Biochemist: Which surface of this bacterial dihydrofolate reductase does the minibinder cover?

The target is MHGRVFIAVSLDGFIARKDGSLDWLPGSDGASDQPAEDFGYQQFMDGIDVLVMGRHTFETVLSFGTWPYGDKRVIVLSSQLISLPDDLPVSVEVRNSSPTQLFRDLASEDLHNAYIDGGITIQRFLAAGLIDELIITRIPTLIGEGLPLFGALAQDIPLQHRETRTFENGFVQSRYAVQSAVSSD

The starting binder is GPSFWELFRRWNQPNLTRSEKIRLFAMMMRAFEEEYERSGGSEDAEDFRHFFFFLMSMMLSALDSMEDQ

In silico complex, binder last:
Amino acid sequence: MHGRVFIAVSLDGFIARKDGSLDWLPGSDGASDQPAEDFGYQQFMDGIDVLVMGRHTFETVLSFGTWPYGDKRVIVLSSQLISLPDDLPVSVEVRNSSPTQLFRDLASEDLHNAYIDGGITIQRFLAAGLIDELIITRIPTLIGEGLPLFGALAQDIPLQHRETRTFENGFVQSRYAVQSAVSSD
Amino acid sequence: GPSFWELFRRWNQPNLTRSEKIRLFAMMMRAFEEEYERSGGSEDAEDFRHFFFFLMSMMLSALDSMEDQ
Repeated sequence: MHGRVFIAVSLDGFIARKDGSLDWLPGSDGASDQPAEDFGYQQFMDGIDVLVMGRHTFETVLSFGTWPYGDKRVIVLSSQLISLPDDLPVSVEVRNSSPTQLFRDLASEDLHNAYIDGGITIQRFLAAGLIDELIITRIPTLIGEGLPLFGALAQDIPLQHRETRTFENGFVQSRYAVQSAVSSD
Repeated sequence: GPSFWELFRRWNQPNLTRSEKIRLFAMMMRAFEEEYERSGGSEDAEDFRHFFFFLMSMMLSALDSMEDQ
């Protein structure tokens, strides 16, 4: 079972301003040229067997009134009982387990690739040693402060570079393998 | 109703609470769906749809990292 991350950051390491603003992204003002590029998001999603999210992220998505993930398998980690609305796909379920136990259970179900989404959820899975791959898109802007992609770490996590792509708008996307997840015996 | 880009500009205003951003995000989802349906699924609309999902993932990550207010 492999945890995978796909996310963009400012060049100086922030996913958003402190207030959640994304006004620093190219095209955020609605200029006439919209990007025709998803920076590999759909290709990444095509390789994912299951989305994993925390309860707060799930509640946010529910507030939209429409389900944006189609029939992709989604697991909501929650220690609290959650009633699922009747109109959600049958591929959506709630589990009360630790991140580590979830990955053991998913591996026994012959699943291989989990998309770990949400800033806090990414940090939890990284701290548990469950993230195997980071695909990080660096946006060529310094914003000085904001919501960091990564939180405090108990120890350094060595990475192995796999690939870098560049885009015409100045984005640079790099894929890293996380070595500590590979060395668990 | 307001366009997707008008709502995104509101999302980017300073000092909005997490709850206010969630409400704007839900309105943006609705505005995107209405504009996409109106386009008839053209190639330009498909390109924008792919960018929209990229942007949606960024907004969800920002909301998840914000403290409750």

Structural biologist: Its three helices cover the target's loop around Gly20 to Asp23, the helix bearing Thr60 and Phe64, and a pocket lined by Ala8 and Ile15. All structures and binding effects here are computed, not measured. Each mutant is compared with the reference, the best binder so far.

Biochemist: What about phenylalanine 8 to leucine with alanine 26 to tyrosine?

Structural biologist: The pair is predicted to be neutral. In the binder's first helix, Leu8 trades target Leu22 for Gly30. In its second, Tyr26 meets target Phe64 as alanine did, with no evident gain from the ring.

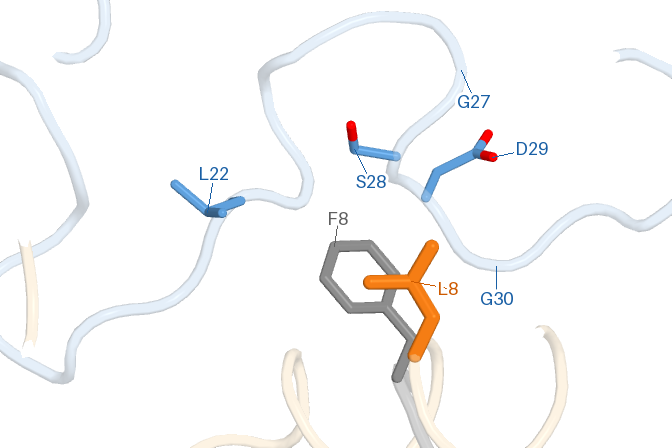
Phenylalanine 8 to leucine near target Leu22, Ser28 and Gly30, with the old side chain gray, the new orange and the target blue. Throughout, dashed lines are the polar contacts of just the one model drawn; the text follows the consensus of the predictions, so the two can differ.

Biochemist: Tryptophan 5 to alanine with phenylalanine 54 to arginine?

Structural biologist: These are predicted to be harmless. Ala5 retains only target Gly30. Arg54, in the third helix, leaves target Phe6 and Ala8 for Asp38 and Tyr41, where the acid may accommodate its charge.

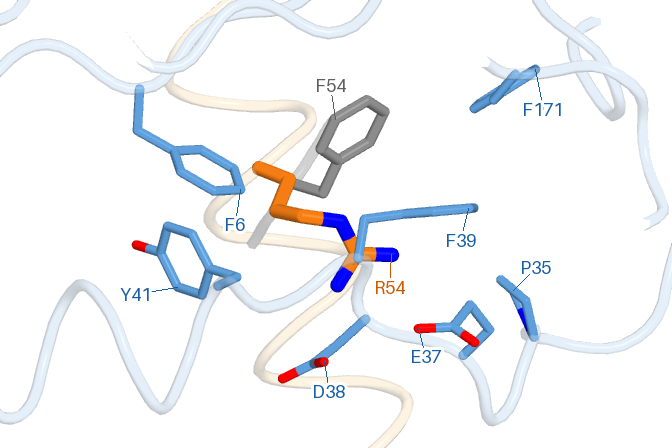
Phenylalanine 54 to arginine beside target Phe6, Asp38 and Tyr41.

Biochemist: Asparagine 12 to lysine with leucine 60 to tyrosine?

Structural biologist: That is predicted to be strongly deleterious, and the binder cannot be placed reliably. Its Asn12 hydrogen-bonded to target Ser21, Leu22 and Asp23, while its Leu60 touched target Val61. Either larger replacement might disrupt the fit.

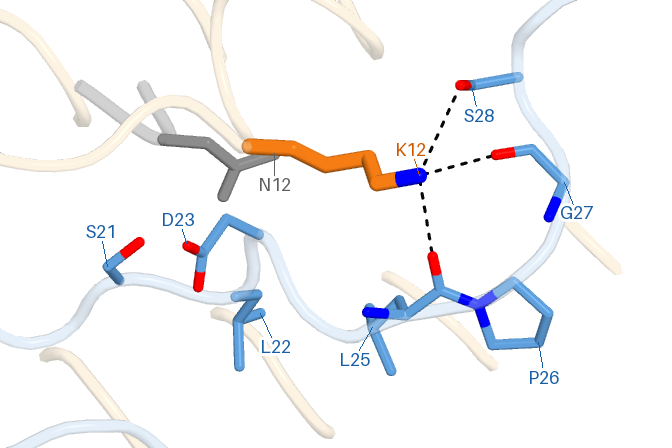
Asparagine 12 to lysine near target Ser21, Leu22 and Asp23.

Biochemist: And asparagine 12 to histidine alone?

Structural biologist: It is predicted to destabilize the complex. His12 still hydrogen-bonds to the target loop, but the bond from its own backbone to target Ser21 disappears. Asparagine's compact amide probably fits better.

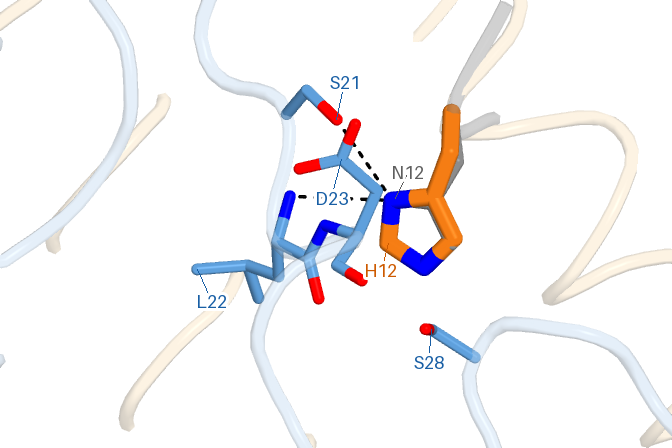
Asparagine 12 to histidine beside target Ser21, Leu22, Asp23 and Ser28.

Biochemist: What does isoleucine 22 to serine do?

Structural biologist: The predicted effect is neutral. Nonpolar contact with target Thr60 becomes a hydrogen bond, which suits threonine's mixed character, while binder Glu33 loses its bond to target Thr66.

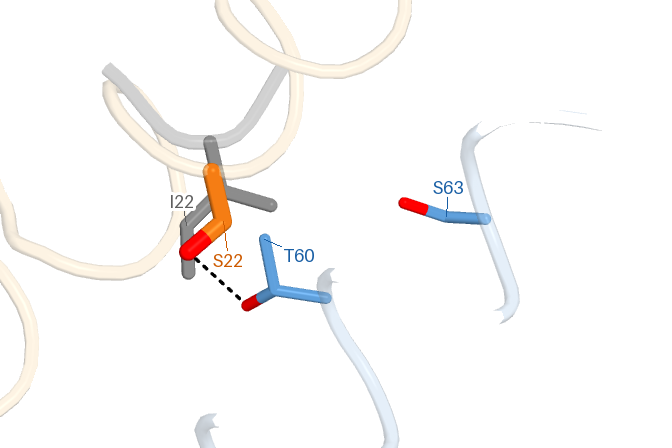
Isoleucine 22 to serine near target Thr60 and Ser63.

Biochemist: Arginine 9 to lysine?

Structural biologist: This is predicted to be harmless. Arginine only grazed target Asp29 and lysine finds no lasting partner, so little seems at stake.

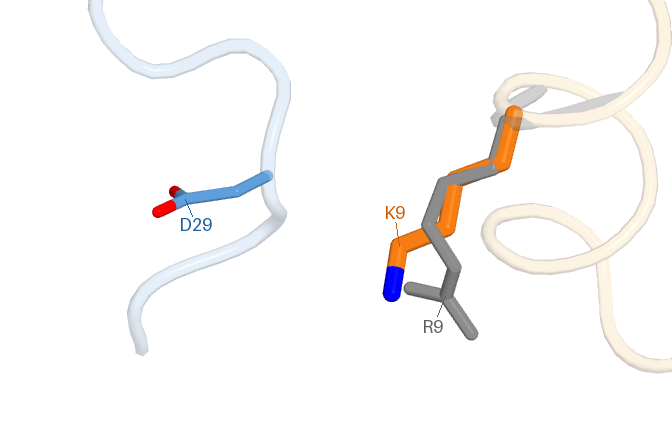
Arginine 9 to lysine near target Asp29.

Biochemist: Isoleucine 22 to valine with aspartate 64 to glutamate?

Structural biologist: Together they are predicted to be neutral. Val22 still touches target Thr60. Glu64, late in the third helix, gives up hydrogen bonds to target Thr57 and Ile120 but gains others to the Gly119 backbone and Thr121 side chain, perhaps an even trade.

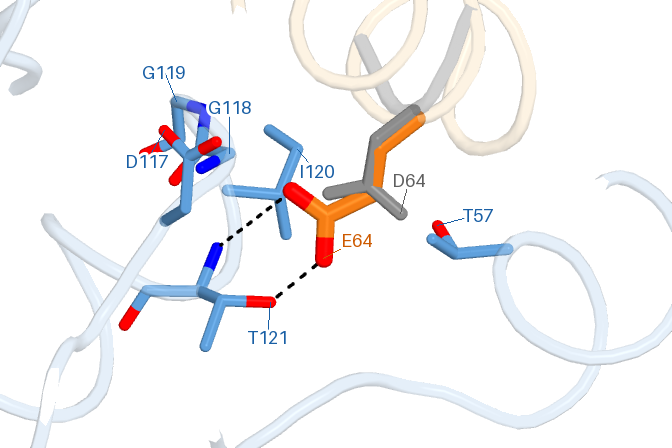
Aspartate 64 to glutamate beside target Thr57 and Gly118 to Thr121.

Biochemist: Lysine 21 to aspartate with aspartate 47 to serine?

Structural biologist: Those are predicted to be harmful. Binder Lys21 hydrogen-bonded to the backbone of target Asp19, which the short, acidic replacement cannot reproduce. Ser47 also loosens contact with target Ala36, so the blame may be shared.

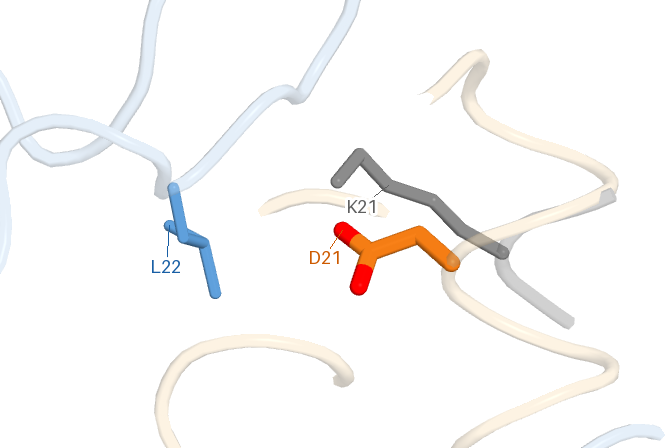
Lysine 21 to aspartate near target Leu22, with the old binder overlaid on the new pose.

Biochemist: Isoleucine 22 to leucine with methionine 66 to phenylalanine?

Structural biologist: A deleterious effect is predicted. Leu22 keeps target Thr60, and Phe66, in the binder's tail, keeps target Asp19 and Gly20. However, binder Lys21 and Asp64 lose bonds to the target backbone, possibly because the rigid ring shifts the fit.

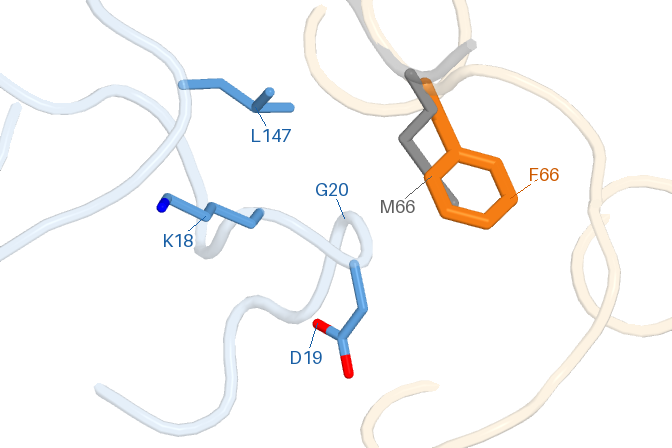
Methionine 66 to phenylalanine beside target Asp19, Gly20 and Leu147.

Biochemist: Phenylalanine 53 to leucine with methionine 58 to tyrosine?

Structural biologist: The complex is predicted to be destabilized. Tyr58 adds hydrogen bonds to the backbone of target Ala8 and Ile15, but Leu53 largely withdraws from target Tyr41. Lost aromatic contact or a crowded pocket could outweigh the new bonds.

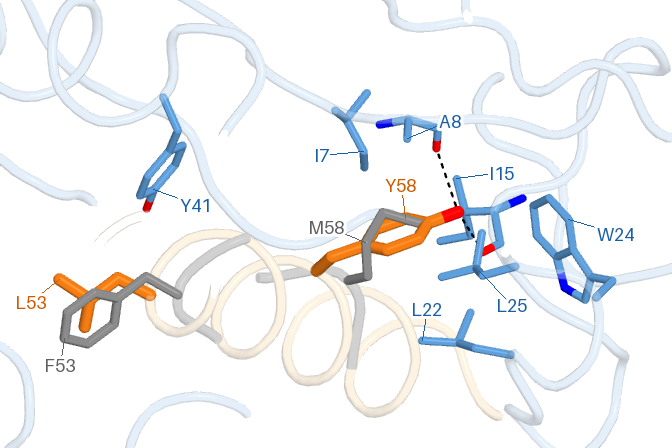
Methionine 58 to tyrosine and phenylalanine 53 to leucine among target Ala8, Ile15, Leu22 and Tyr41.

Biochemist: Asparagine 12 to glycine with leucine 63 to alanine?

Structural biologist: This mutant is predicted to be very harmful, with no dependable bound arrangement. Glycine removes the amide that gripped the target loop. Binder Leu63 only brushed target Thr60, but might support the binder's own fold.

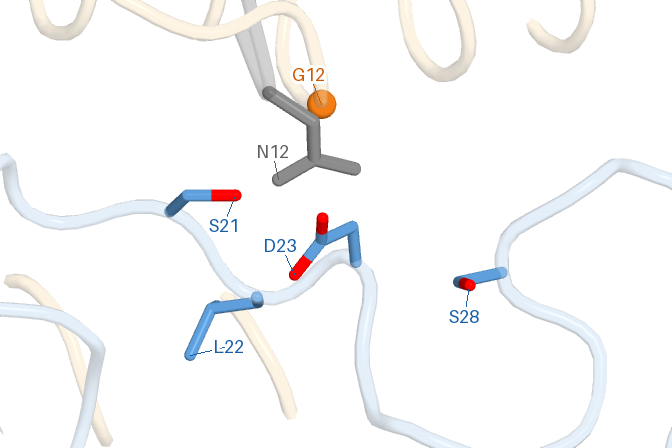
Asparagine 12 to glycine near target Ser21 to Asp23, with the mutant overlaid on the earlier pose.

Biochemist: Methionine 29 to tyrosine with aspartate 64 to glutamate?

Structural biologist: The pair is predicted to be beneficial and becomes the reference. Tyr29, in the second helix, keeps target Phe64 and adds Pro68, both good partners for a ring. Glu64 bonds to the backbone of target Gly119, Ile120 and Thr121, where a helix start suits a negative charge. Glutamate appeared in a neutral pair earlier, which hints at tyrosine's contribution, but neither edit is isolated.

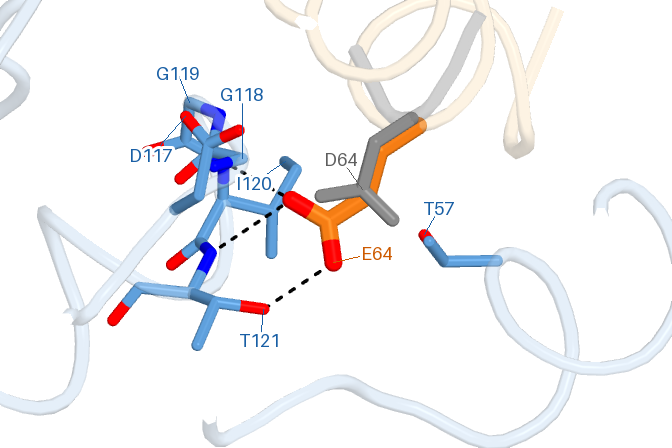
Aspartate 64 to glutamate near target Thr57, Gly119, Ile120 and Thr121.

Biochemist: From there, phenylalanine 8 to serine with phenylalanine 48 to methionine?

Structural biologist: They are predicted to be harmless. Ser8 replaces contact with target Leu22 by a hydrogen bond to the backbone of target Ser28, and Met48 lets go of target Gln34. Neither ring appears essential.

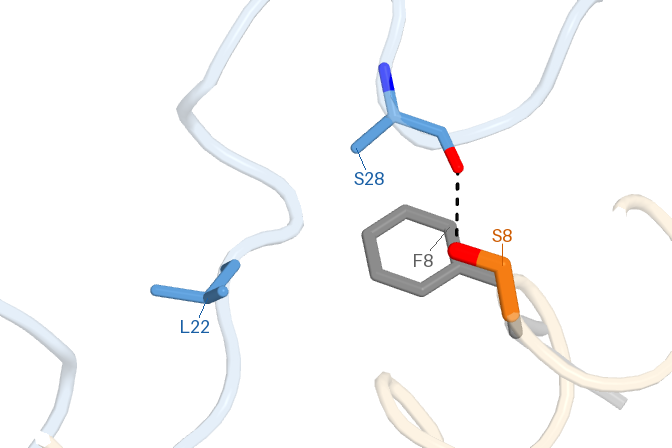
Phenylalanine 8 to serine near target Leu22 and Ser28.

Biochemist: Phenylalanine 25 to tyrosine with leucine 63 to arginine?

Structural biologist: These are predicted to destabilize the complex greatly. Tyr25 retains target Thr60 and Phe64, and Arg63 moves against Thr60, but binder Trp11 and Lys21 lose their bonds to the target backbone. Burying a hydroxyl or a charge may be costly, though the contacts leave the severity unexplained.

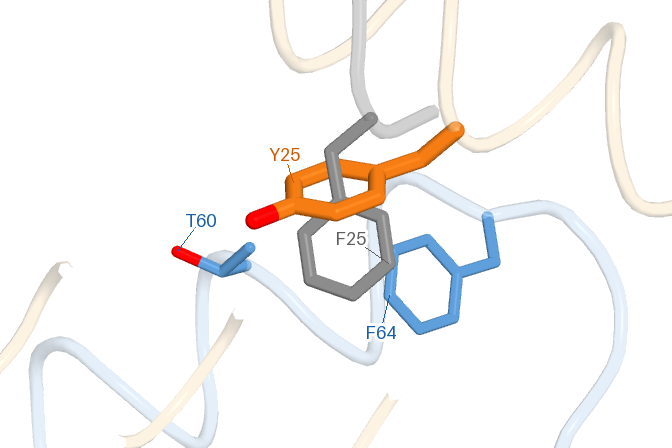
Phenylalanine 25 to tyrosine beside target Thr60 and Phe64.

Biochemist: Phenylalanine 53 to methionine with alanine 62 to glutamine?

Structural biologist: That combination is predicted to be deleterious. Met53 keeps target Tyr41 but swaps Pro68 for Tyr69. Gln62 bonds to the backbone of target Gly20, which alanine only skimmed, and may crowd that loop, since binder Trp11 and Lys21 lose their bonds there.

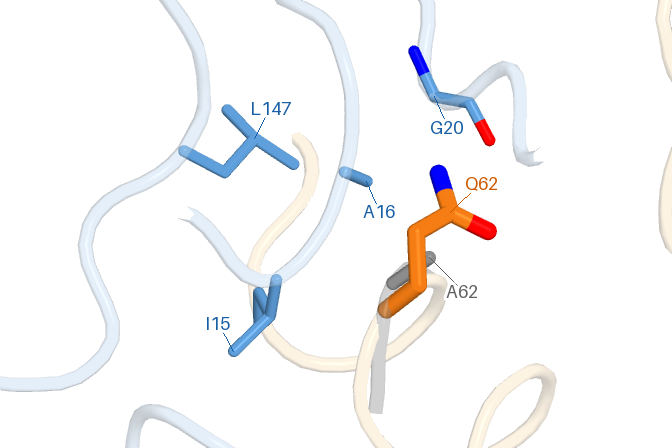
Alanine 62 to glutamine among target Ile15, Ala16, Gly20 and Leu147.

Biochemist: Phenylalanine 54 to alanine?

Structural biologist: It is predicted to be helpful and is carried forward. The ring lay against target Phe6 and Ala8, whereas alanine sits by Asp38 and Tyr41, and binder Ser57 now touches Tyr41 too. Removing bulk may let the helix settle better. Arginine also left Phe6 and Ala8, in a neutral pair, but remained large.

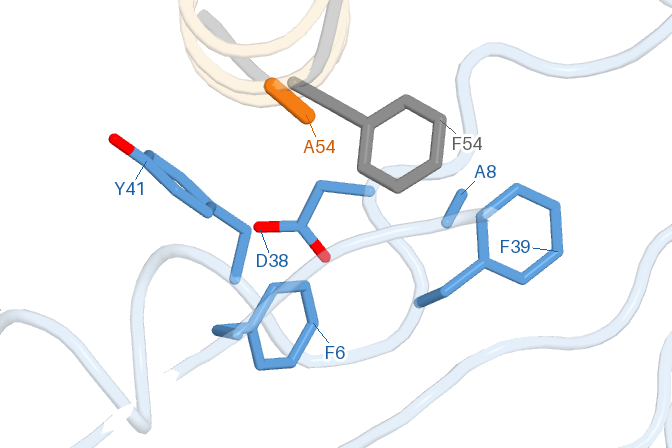
Phenylalanine 54 to alanine near target Phe6, Ala8, Asp38 and Tyr41.

Biochemist: Which design is best overall?

Structural biologist: The one combining methionine 29 to tyrosine, aspartate 64 to glutamate and phenylalanine 54 to alanine. It is predicted to bind far better than the start, with a confidently modelled interface.

Its sequence is GPSFWELFRRWNQPNLTRSEKIRLFAMMYRAFEEEYERSGGSEDAEDFRHFFFALMSMMLSALESMEDQ

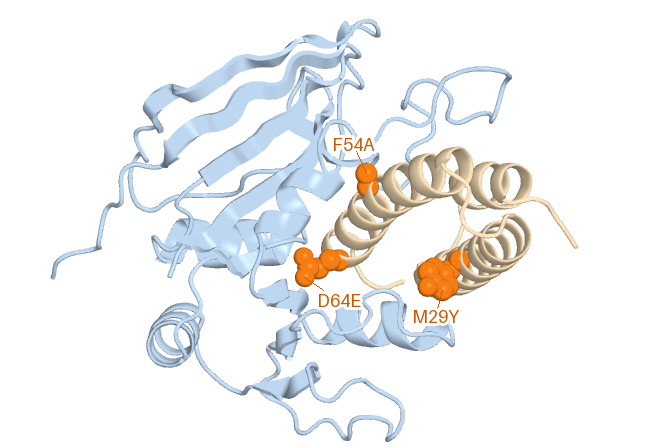
The final complex, with the target pale blue, the binder pale orange and the changed side chains as orange spheres.

Biochemist: So what does this target want from a binder?

Structural biologist: The predictions favor hydrogen bonds to the target's Asp19 to Asp23 loop from binder Asn12 and Lys21, and an acid at binder position 64 facing target Gly119 to Thr121. They favor binder rings at 25, 29 and 53 against target Phe64, Pro68 and Tyr41, flexible methionine at 58 in the pocket, and a small side chain at 54. Binder positions 8, 9 and 48 look tolerant, and 22 accepts serine or valine.

They argue against replacing binder Asn12. Less certainly, because the edits came in pairs, they disfavor changing binder Phe53 or Leu63, an acid at 21, and extra bulk at 58, 60, 62 or 66.